The target is an AbrB/MazE/SpoVT family DNA-binding domain-containing protein from Cyanophyceae, or possibly one domain of it: MHQKEDSSCFYVRVPARVLGCLRGGEITIILFPGHGLVLTEPIQTYFIPENLRMPNSEFDVLFKHPGREMIRVLRHDEFCPEIDASNE

The starting design is a 91-residue minibinder: SALEEFWRSSPSERIRRAFEEIDRLLAENPGFDPEEEVVVVLFDPNGNIAPFIMPKPYELSVREDDDGNIVYYVLDENGNIVKAVRFPPPQ

A model of the two together, with the target as the first chain:
Amino acid sequence: MHQKEDSSCFYVRVPARVLGCLRGGEITIILFPGHGLVLTEPIQTYFIPENLRMPNSEFDVLFKHPGREMIRVLRHDEFCPEIDASNE
Amino acid sequence: SALEEFWRSSPSERIRRAFEEIDRLLAENPGFDPEEEVVVVLFDPNGNIAPFIMPKPYELSVREDDDGNIVYYVLDENGNIVKAVRFPPPQ
């Protein structure tokens, strides 16, 4: 039924929170990748679902390695097939 | 750790620059304690970077001023502004 994908990539879900909106259609989020590190990242507003764009909204951002590719926003309790299925 | 390796190996120039600055900060601050402190890396829309170390707990906020500058405020546990970092307006 399930096939394990033999791939050189892996995914991480990184906790995030909206800090605030900027003029010009961007939102600044704060990313918590761990290891005593905190980053801010201005991103395009359309990347974040409309109901999560308010300041202090919390969610995860799914990243794909290699490439540091932001894939999508996940709610904290949302099942993530790229990670959760591969951990069975 | 695989997460740390992920961030260090990113082809994004912003992330690579962030880790270069983090390495520099940590070399300059050998007493860094990740249980009591955090490395903060601020980015603006133009890709400017401001790395620093803060004691925990802290809070961040961001605003645009009347001239369009991006201003980050760092707040302590009492709500006092202990640091302000200003970036030029987005291009």

The site lies mostly on target strands and their adjoining loops. The binder's first strand pairs with the target's backbone at Gly36, Val38 and Thr40. On one flank, binder helices cover target Phe10, Pro33, Leu37, His65 and Arg68. On the other, further binder strands meet target Arg17, Leu19, Leu22 and Arg23.

All structures and outcomes here are computed, and none has been checked by experiment. Each candidate is built from and compared with the parent, the best design so far. Swapped residues always belong to the binder, and the residues they touch belong to the target.

The first candidate combines Leu3Gln, Ile15Pro and Tyr72Trp. In the parent, Leu3 rests on Val12 and Pro33, Ile15 lies against Arg68, and Tyr72 touches Leu19 and Thr28 while hydrogen bonding to Thr40. Predicted binding is greatly reduced, and no reliable complex emerges. Proline may disrupt the second helix, and tryptophan lacks tyrosine's hydroxyl, but their effects cannot be separated.

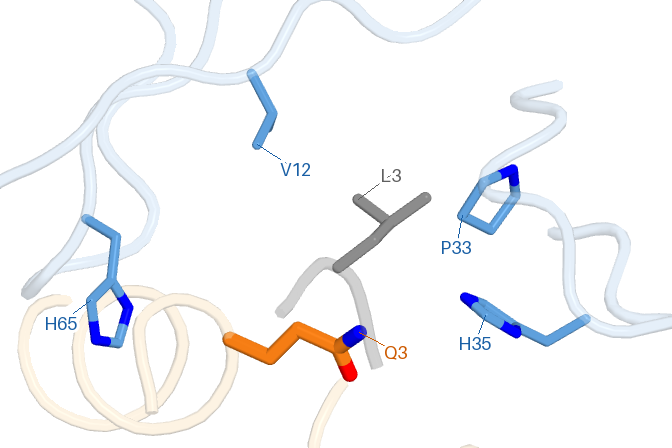
Leu3Gln is overlaid on the parent's pose near target Val12, Pro33 and His35, with the old side chain gray, the new one orange and target residues blue. These views use one predicted model apiece and draw its polar contacts as dashes; only those that persist from model to model count as bonds in the text.

Next come Phe6Arg, Ala18Glu, Val39Ile and Glu64Arg. Phe6 sits among Phe10, Val12, Phe63, His65 and Arg68, while Ala18 has no steady partner. Val39 pairs with the target strand and touches Leu37, and Glu64 forms a salt bridge with Arg23. The modelled interaction gets much weaker, leaving the binder's placement uncertain. Each new arginine would face a target arginine, so repulsion is a plausible cause.

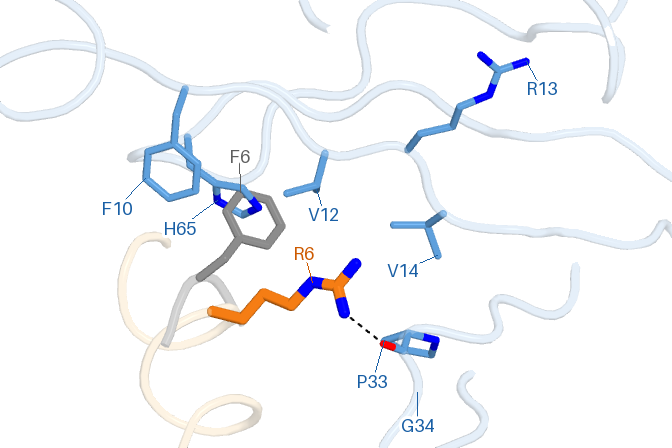
Phe6Arg is shown with target Phe10, Val12, Pro33 and His65.

Another candidate carries Pro11Gly, Ala18Leu and Tyr72Trp. Pro11 touches Gly67, Ala18 makes no lasting contact, and Tyr72 bonds to Thr40. The predicted effect is strongly negative, with no dependable pose. Tyr72Trp is shared with the first candidate, which suggests that the larger ring fits poorly, though it is never tested alone.

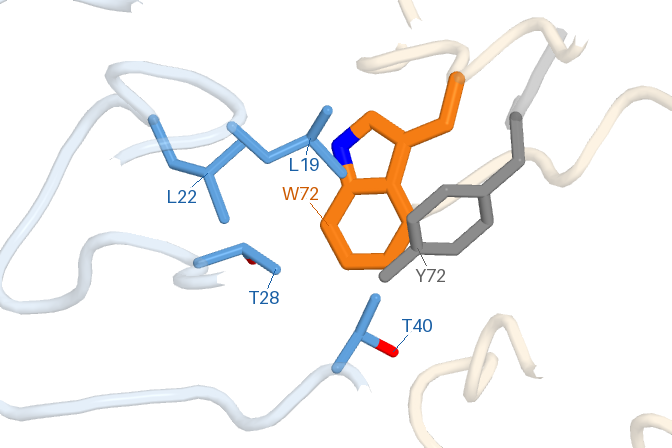
Tyr72Trp is shown with target Leu19, Leu22, Thr28 and Thr40.

Ser1Gly, Phe6Tyr, Val62Arg and Tyr72Arg are tried together. Ser1 hydrogen bonds to His35, Phe6 occupies its largely aromatic patch, Val62 covers Leu19 and Gly20, and Tyr72 also reaches Leu19. This candidate is far less likely to bind, by the model, and has no convincing pose. Bringing two positive charges onto the nonpolar surface around target Leu19 may be costly.

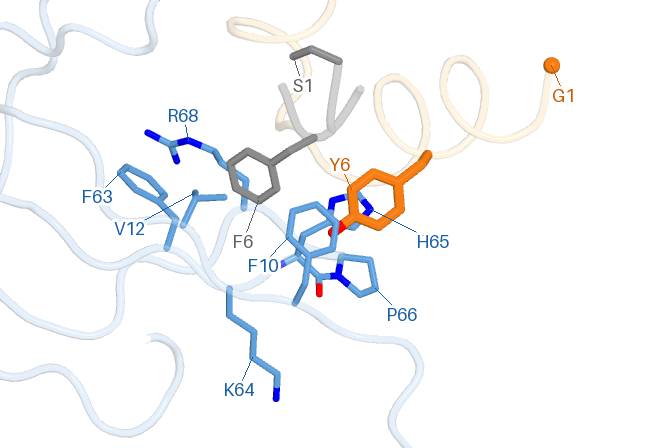
Phe6Tyr and Ser1Gly are overlaid on the parent's pose near target Phe10, Phe63, His65 and Arg68.

The following pair is Trp7Tyr and Pro90Leu. Trp7 spans Val14, Pro33, Leu39, Phe63 and Arg68, whereas Pro90 has no steady contact. Predicted binding is improved, and this candidate becomes the parent. Tyr7 keeps only Pro33, Leu90 grazes Arg23, and binder Ser1 loses its bond to His35. The smaller ring may let the helix settle more comfortably, but the contacts themselves do not explain the gain.

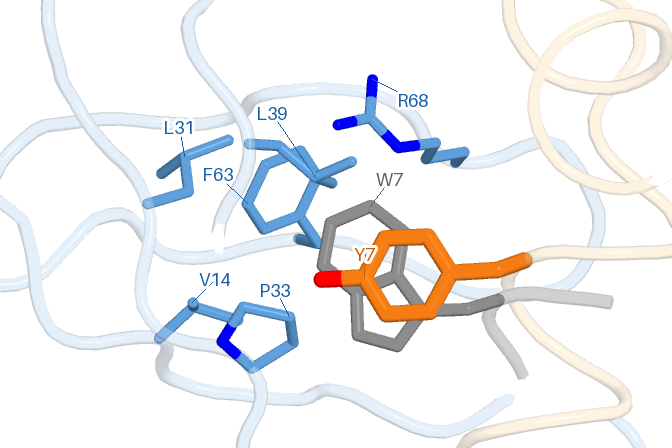
Trp7Tyr is shown with target Val14, Pro33, Leu39, Phe63 and Arg68.

On this parent, Phe6Lys is paired with Glu64Arg. Phe6 now lies against Phe63, His65 and Arg68, and Glu64 still engages both the side chain and backbone of Arg23. The modelled interaction gets weaker, and no trustworthy pose is found. Once again, positive side chains placed near target arginines are the likely difficulty.

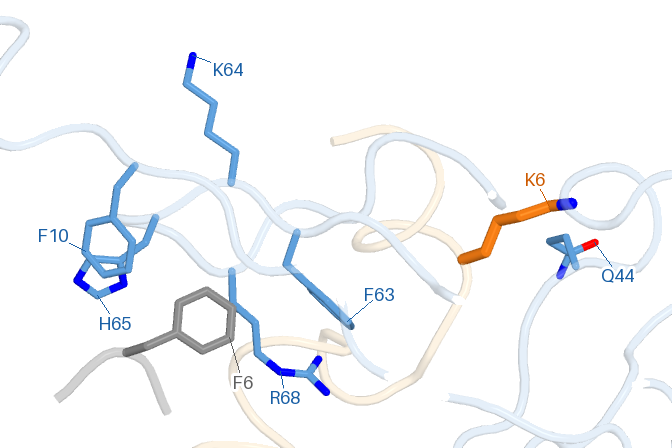
Phe6Lys is overlaid on the parent's pose near target Phe63, His65 and Arg68.

The next candidate has Ala2Arg, Tyr7Trp, Ile15Val and Val39Pro. Ala2 brushes Phe10, Tyr7 touches Pro33, Ile15 meets Arg68, and Val39 makes backbone hydrogen bonds with target Gly36 and Val38. The predicted effect is negative. Arg2 rests on Phe10, Trp7 reaches Leu31, Pro33, Leu39 and Arg68, and Val15 retains Arg68. Pro39, having no amide hydrogen, loses the bond to Gly36. Weakened strand pairing may outweigh the added packing, although restoring tryptophan could also contribute.

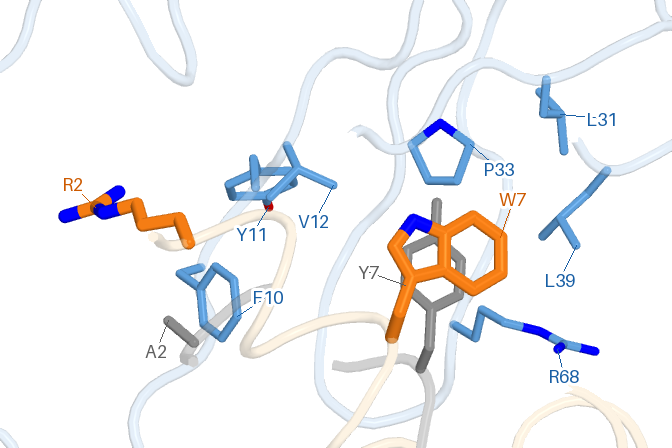
Tyr7Trp and Ala2Arg are shown with target Phe10, Leu31, Pro33, Leu39 and Arg68.

Ala2Leu, Phe6Tyr, Pro11Gly and Phe43Gly follow. Ala2 is at the edge of Phe10, Phe6 contacts Phe63, His65 and Arg68, and Pro11 touches Gly67. Phe43 lies on Leu39 and Thr40, bonding to the latter through its backbone. The modelled interaction gets stronger, and all four swaps pass into the new parent. Leu2 has no steady partner, Tyr6 rests on His65, and Gly11 only skims Gly67. Gly43 adds a bond to the backbone of Thr40, so its flexibility may extend the strand pairing, though no single swap can take the credit. Phe6Tyr and Pro11Gly are evidently tolerated here, despite appearing in earlier setbacks.

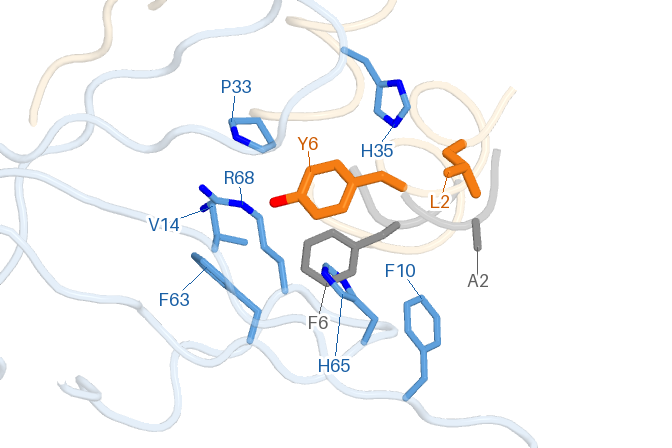
Phe6Tyr and Ala2Leu are shown with target Phe10, Phe63, His65 and Arg68.

Tyr6Phe and Glu64Gln then alter the ring on His65 and the acid paired with Arg23. Predicted binding is essentially unchanged, so the parent stays. Phe6 still touches His65. Gln64 gives up the salt bridge but touches Leu22 and Arg23 and keeps the bond to the Arg23 backbone. Neither the hydroxyl at position 6 nor the charge at 64 seems essential.

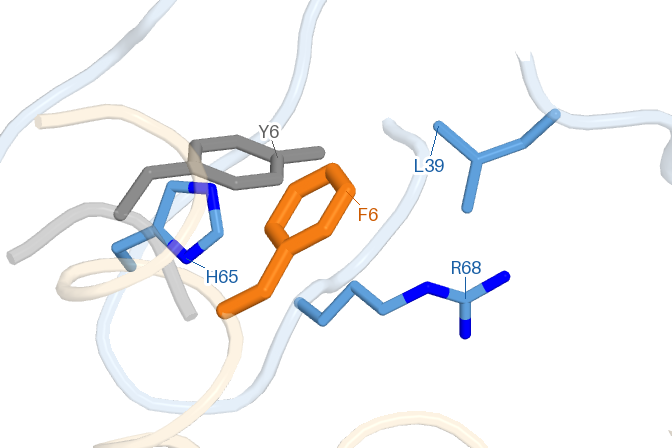
Tyr6Phe is shown with target Leu39, His65 and Arg68, with the parent overlaid on the new pose.

Val41Ile and Gly43Asp both fall along the paired strand. Val41 bonds to the backbone of target Val38 and Thr40 and touches Leu39, while Gly43 bonds to Thr40. The predicted effect is large and negative. Ile41 preserves valine's contacts, but Asp43 loses the bond to the Thr40 backbone. Its charge may also be unwelcome near target Glu41, though crowding by isoleucine cannot be excluded.

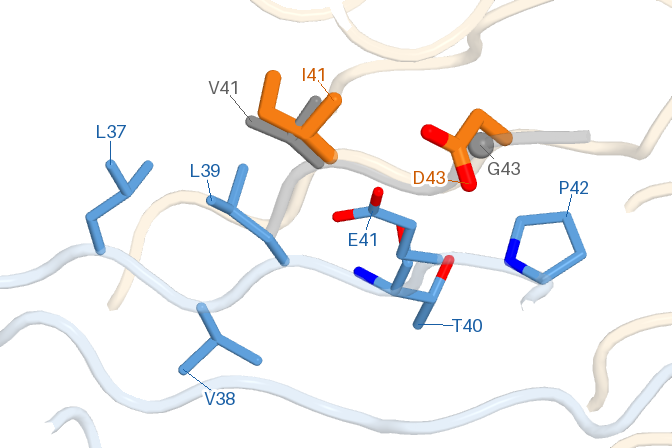
Val41Ile and Gly43Asp are shown with target Val38, Leu39, Thr40 and Glu41.

With Glu59Thr and Lys83Arg, the residues replaced are a salt bridge partner of Arg17 and a lysine with no steady contact. The candidate is about as likely to bind as the parent, by the model, and is not kept. Neither new residue engages the target consistently. The bridge to Arg17 appears dispensable, perhaps because water competes for such charges.

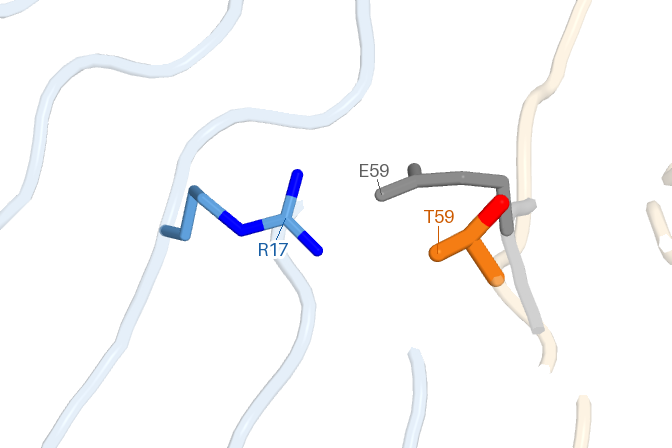
Glu59Thr is shown with target Arg17.

The next set is Pro34Leu, Pro45Ala and Leu60Ala. Pro34 grazes Gly36, Pro45 lies against Glu26 and Pro42, and Leu60 covers Leu19. Predicted binding is sharply reduced. Leu34 only brushes His35 and Gly36, Ala45 retains just Pro42, and Ala60 scarcely reaches Leu19. Lost hydrophobic cover is a likely factor, and removing two prolines may also loosen the binder's loops.

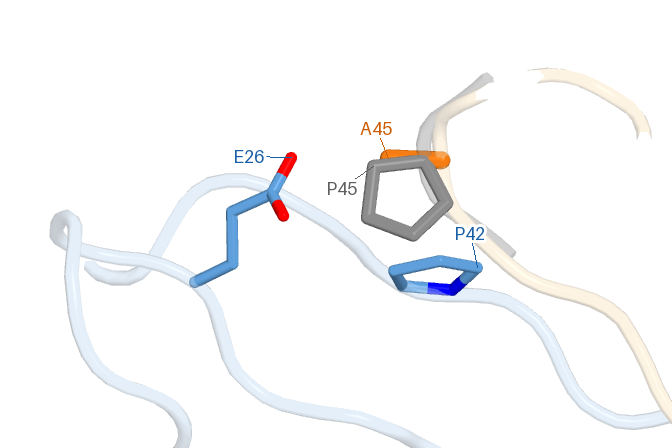
Pro45Ala is shown with target Glu26 and Pro42.

Arg14Asn, Leu42Ile, Glu59Asn and Glu64Lys arrive together. Arg14, although close to the like charge of Arg68, forms a salt bridge with Glu41 and bonds to the Thr40 backbone. Leu42 touches Thr40, and Glu59 and Glu64 pair with Arg17 and Arg23. The modelled interaction gets far weaker, with no settled pose. Since both glutamates have been replaced before without cost, suspicion falls on losing Arg14, reshaping Leu42 or setting lysine against target Arg23.

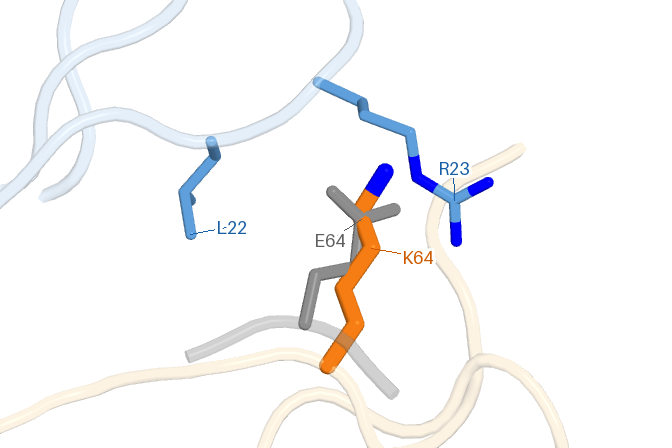
Glu64Lys is overlaid on the parent's pose near target Leu22 and Arg23.

Another candidate combines Ser10Lys, Arg14Ile, Val38Ile and Leu42Phe. Ser10 makes backbone bonds with Gly67 and Arg68, Arg14 holds Glu41, binder Val38 touches target Val38, and Leu42 meets Thr40. Predicted binding is again much reduced, and the complex cannot be placed reliably. Positions 14 and 42 change together once more, so either may matter, and Lys10 could also repel target Arg68.

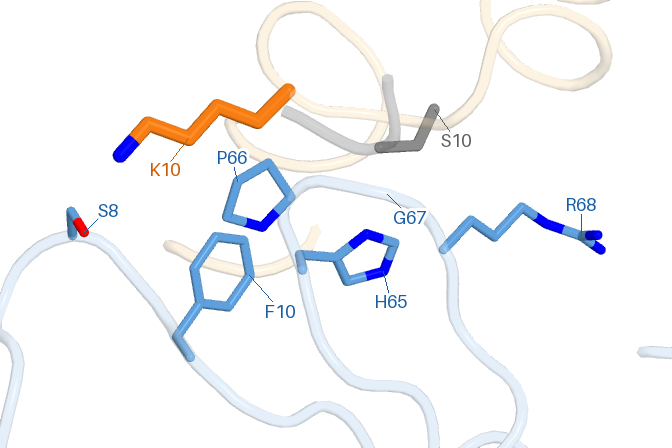
Ser10Lys is overlaid on the parent's pose near target His65, Gly67 and Arg68.

Tyr7Leu, Val39Leu, Val40Phe and Glu64Trp come next. In this parent, Tyr7 and Val39 both touch Leu37, with Val39 also pairing along the strand. Val40 grazes target Val38, and Glu64 binds Arg23. The predicted effect is about neutral, and the parent is retained. Leu7 has no steady contact, Leu39 keeps its predecessor's backbone bonds and packing, Phe40 rests on target Val38, and Trp64 lies against Arg23. Intact strand pairing may explain the tolerance, or gains and losses may cancel.

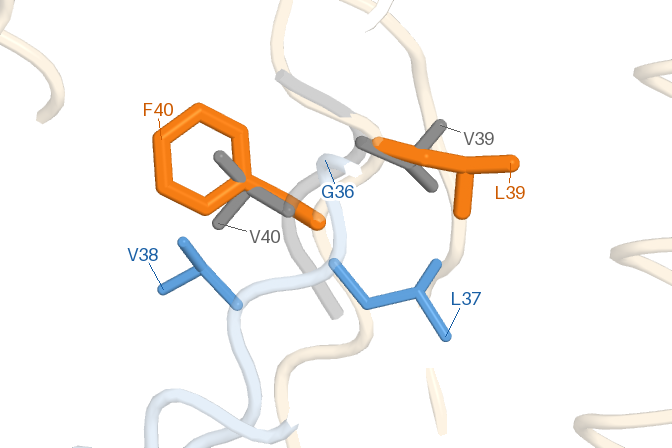
Val39Leu and Val40Phe are shown with target Gly36, Leu37 and Val38.

Leu2Ser, Val39Asn, Glu59Asp and Leu60Glu form another set. Leu2 has no steady partner, Val39 sits on Leu37 within the strand pairing, Glu59 pairs with Arg17, and Leu60 covers Leu19. The candidate is much less likely to bind, by the model, and yields no credible pose. Polar groups at positions 39 and 60 would face the two target leucines, probably shedding water without gaining a partner.

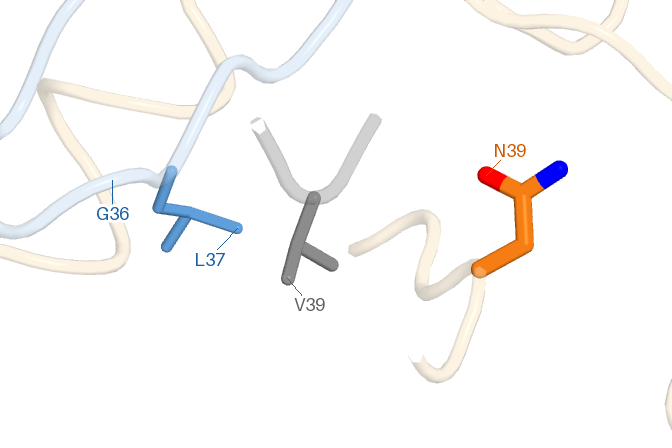
Val39Asn is overlaid on the parent's pose near target Gly36 and Leu37.

Gly43Phe is then combined with Ile49Val and Ala50Ser. Gly43 bonds to Thr40, while the other two loop residues make no steady contact. Predicted binding is improved, and this candidate becomes the parent. Phe43 gives up the bond to the Thr40 backbone but keeps another to that residue and now rests on Pro42. Val49 and Ser50 remain without partners, whereas binder Val40 and Tyr58 gain contact with target Val38. The new packing may account for the gain, though the loop swaps could act indirectly. Because phenylalanine also lacks glycine's extra bond, that loss alone is unlikely to explain the earlier result with aspartate.

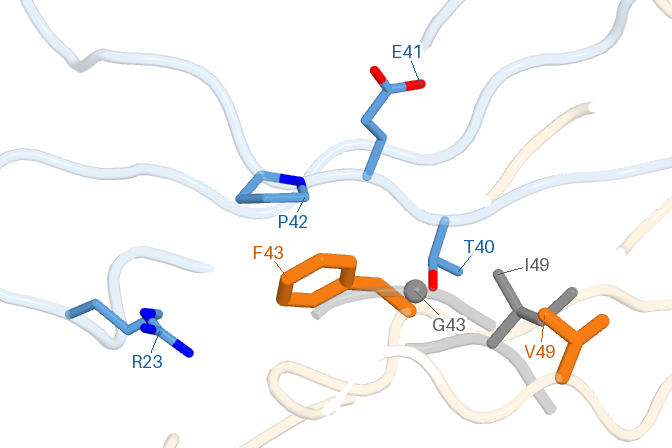
Gly43Phe and Ile49Val are shown with target Arg23, Thr40, Glu41 and Pro42.

This candidate is the best overall: SLLEEYYRSSGSERIRRAFEEIDRLLAENPGFDPEEEVVVVLFDPNGNVSPFIMPKPYELSVREDDDGNIVYYVLDENGNIVKAVRFPPLQ

It carries Ala2Leu, Phe6Tyr, Trp7Tyr, Pro11Gly, Ile49Val, Ala50Ser and Pro90Leu, with position 43 back at phenylalanine. Its predicted binding is far stronger than that of the starting design, and its interface is modelled with confidence.

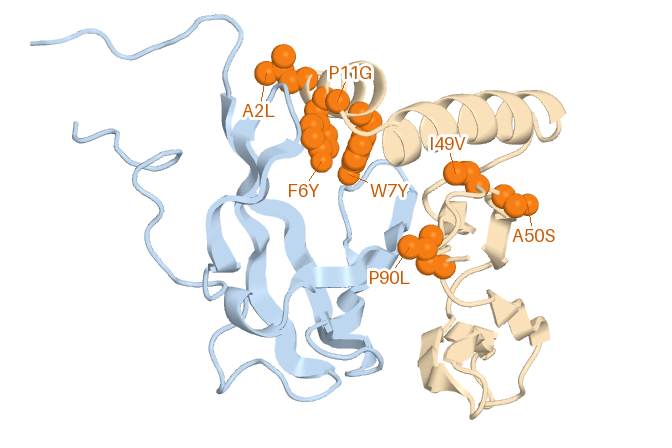
The final complex has the target in pale blue, the binder in pale orange and the side chains that differ from the start as orange spheres.

Against this target, the predictions favor a paired strand flanked by nonpolar packing. Binder positions 39 and 41 supply backbone bonds to target Gly36, Val38 and Thr40 and cover Leu37 and Leu39. Valine serves at both, and leucine is tolerated at 39, whereas candidates with proline, asparagine or isoleucine there fare worse. Position 43 accepts phenylalanine against target Pro42, or glycine, while aspartate is suspect.

On the helical flank, the predictions favor an aromatic ring at binder position 6 beside target His65 and Arg68, and tyrosine over tryptophan at 7, where it finally meets Pro33, Leu37 and Leu39. On the other flank, they favor keeping binder Leu60 and Val62 over target Leu19, and Tyr72 bonded to Thr40. Binder Arg14 and Leu42 are also best retained, although neither stands out in the final interface.

The salt bridges from binder positions 59 and 64 appear optional. What the predictions discourage is positive charge facing target Arg23 or Arg68, polar or undersized side chains over the target's leucines, and proline within the helix or paired strand. Since every candidate combines swaps, each of these preferences remains an inference.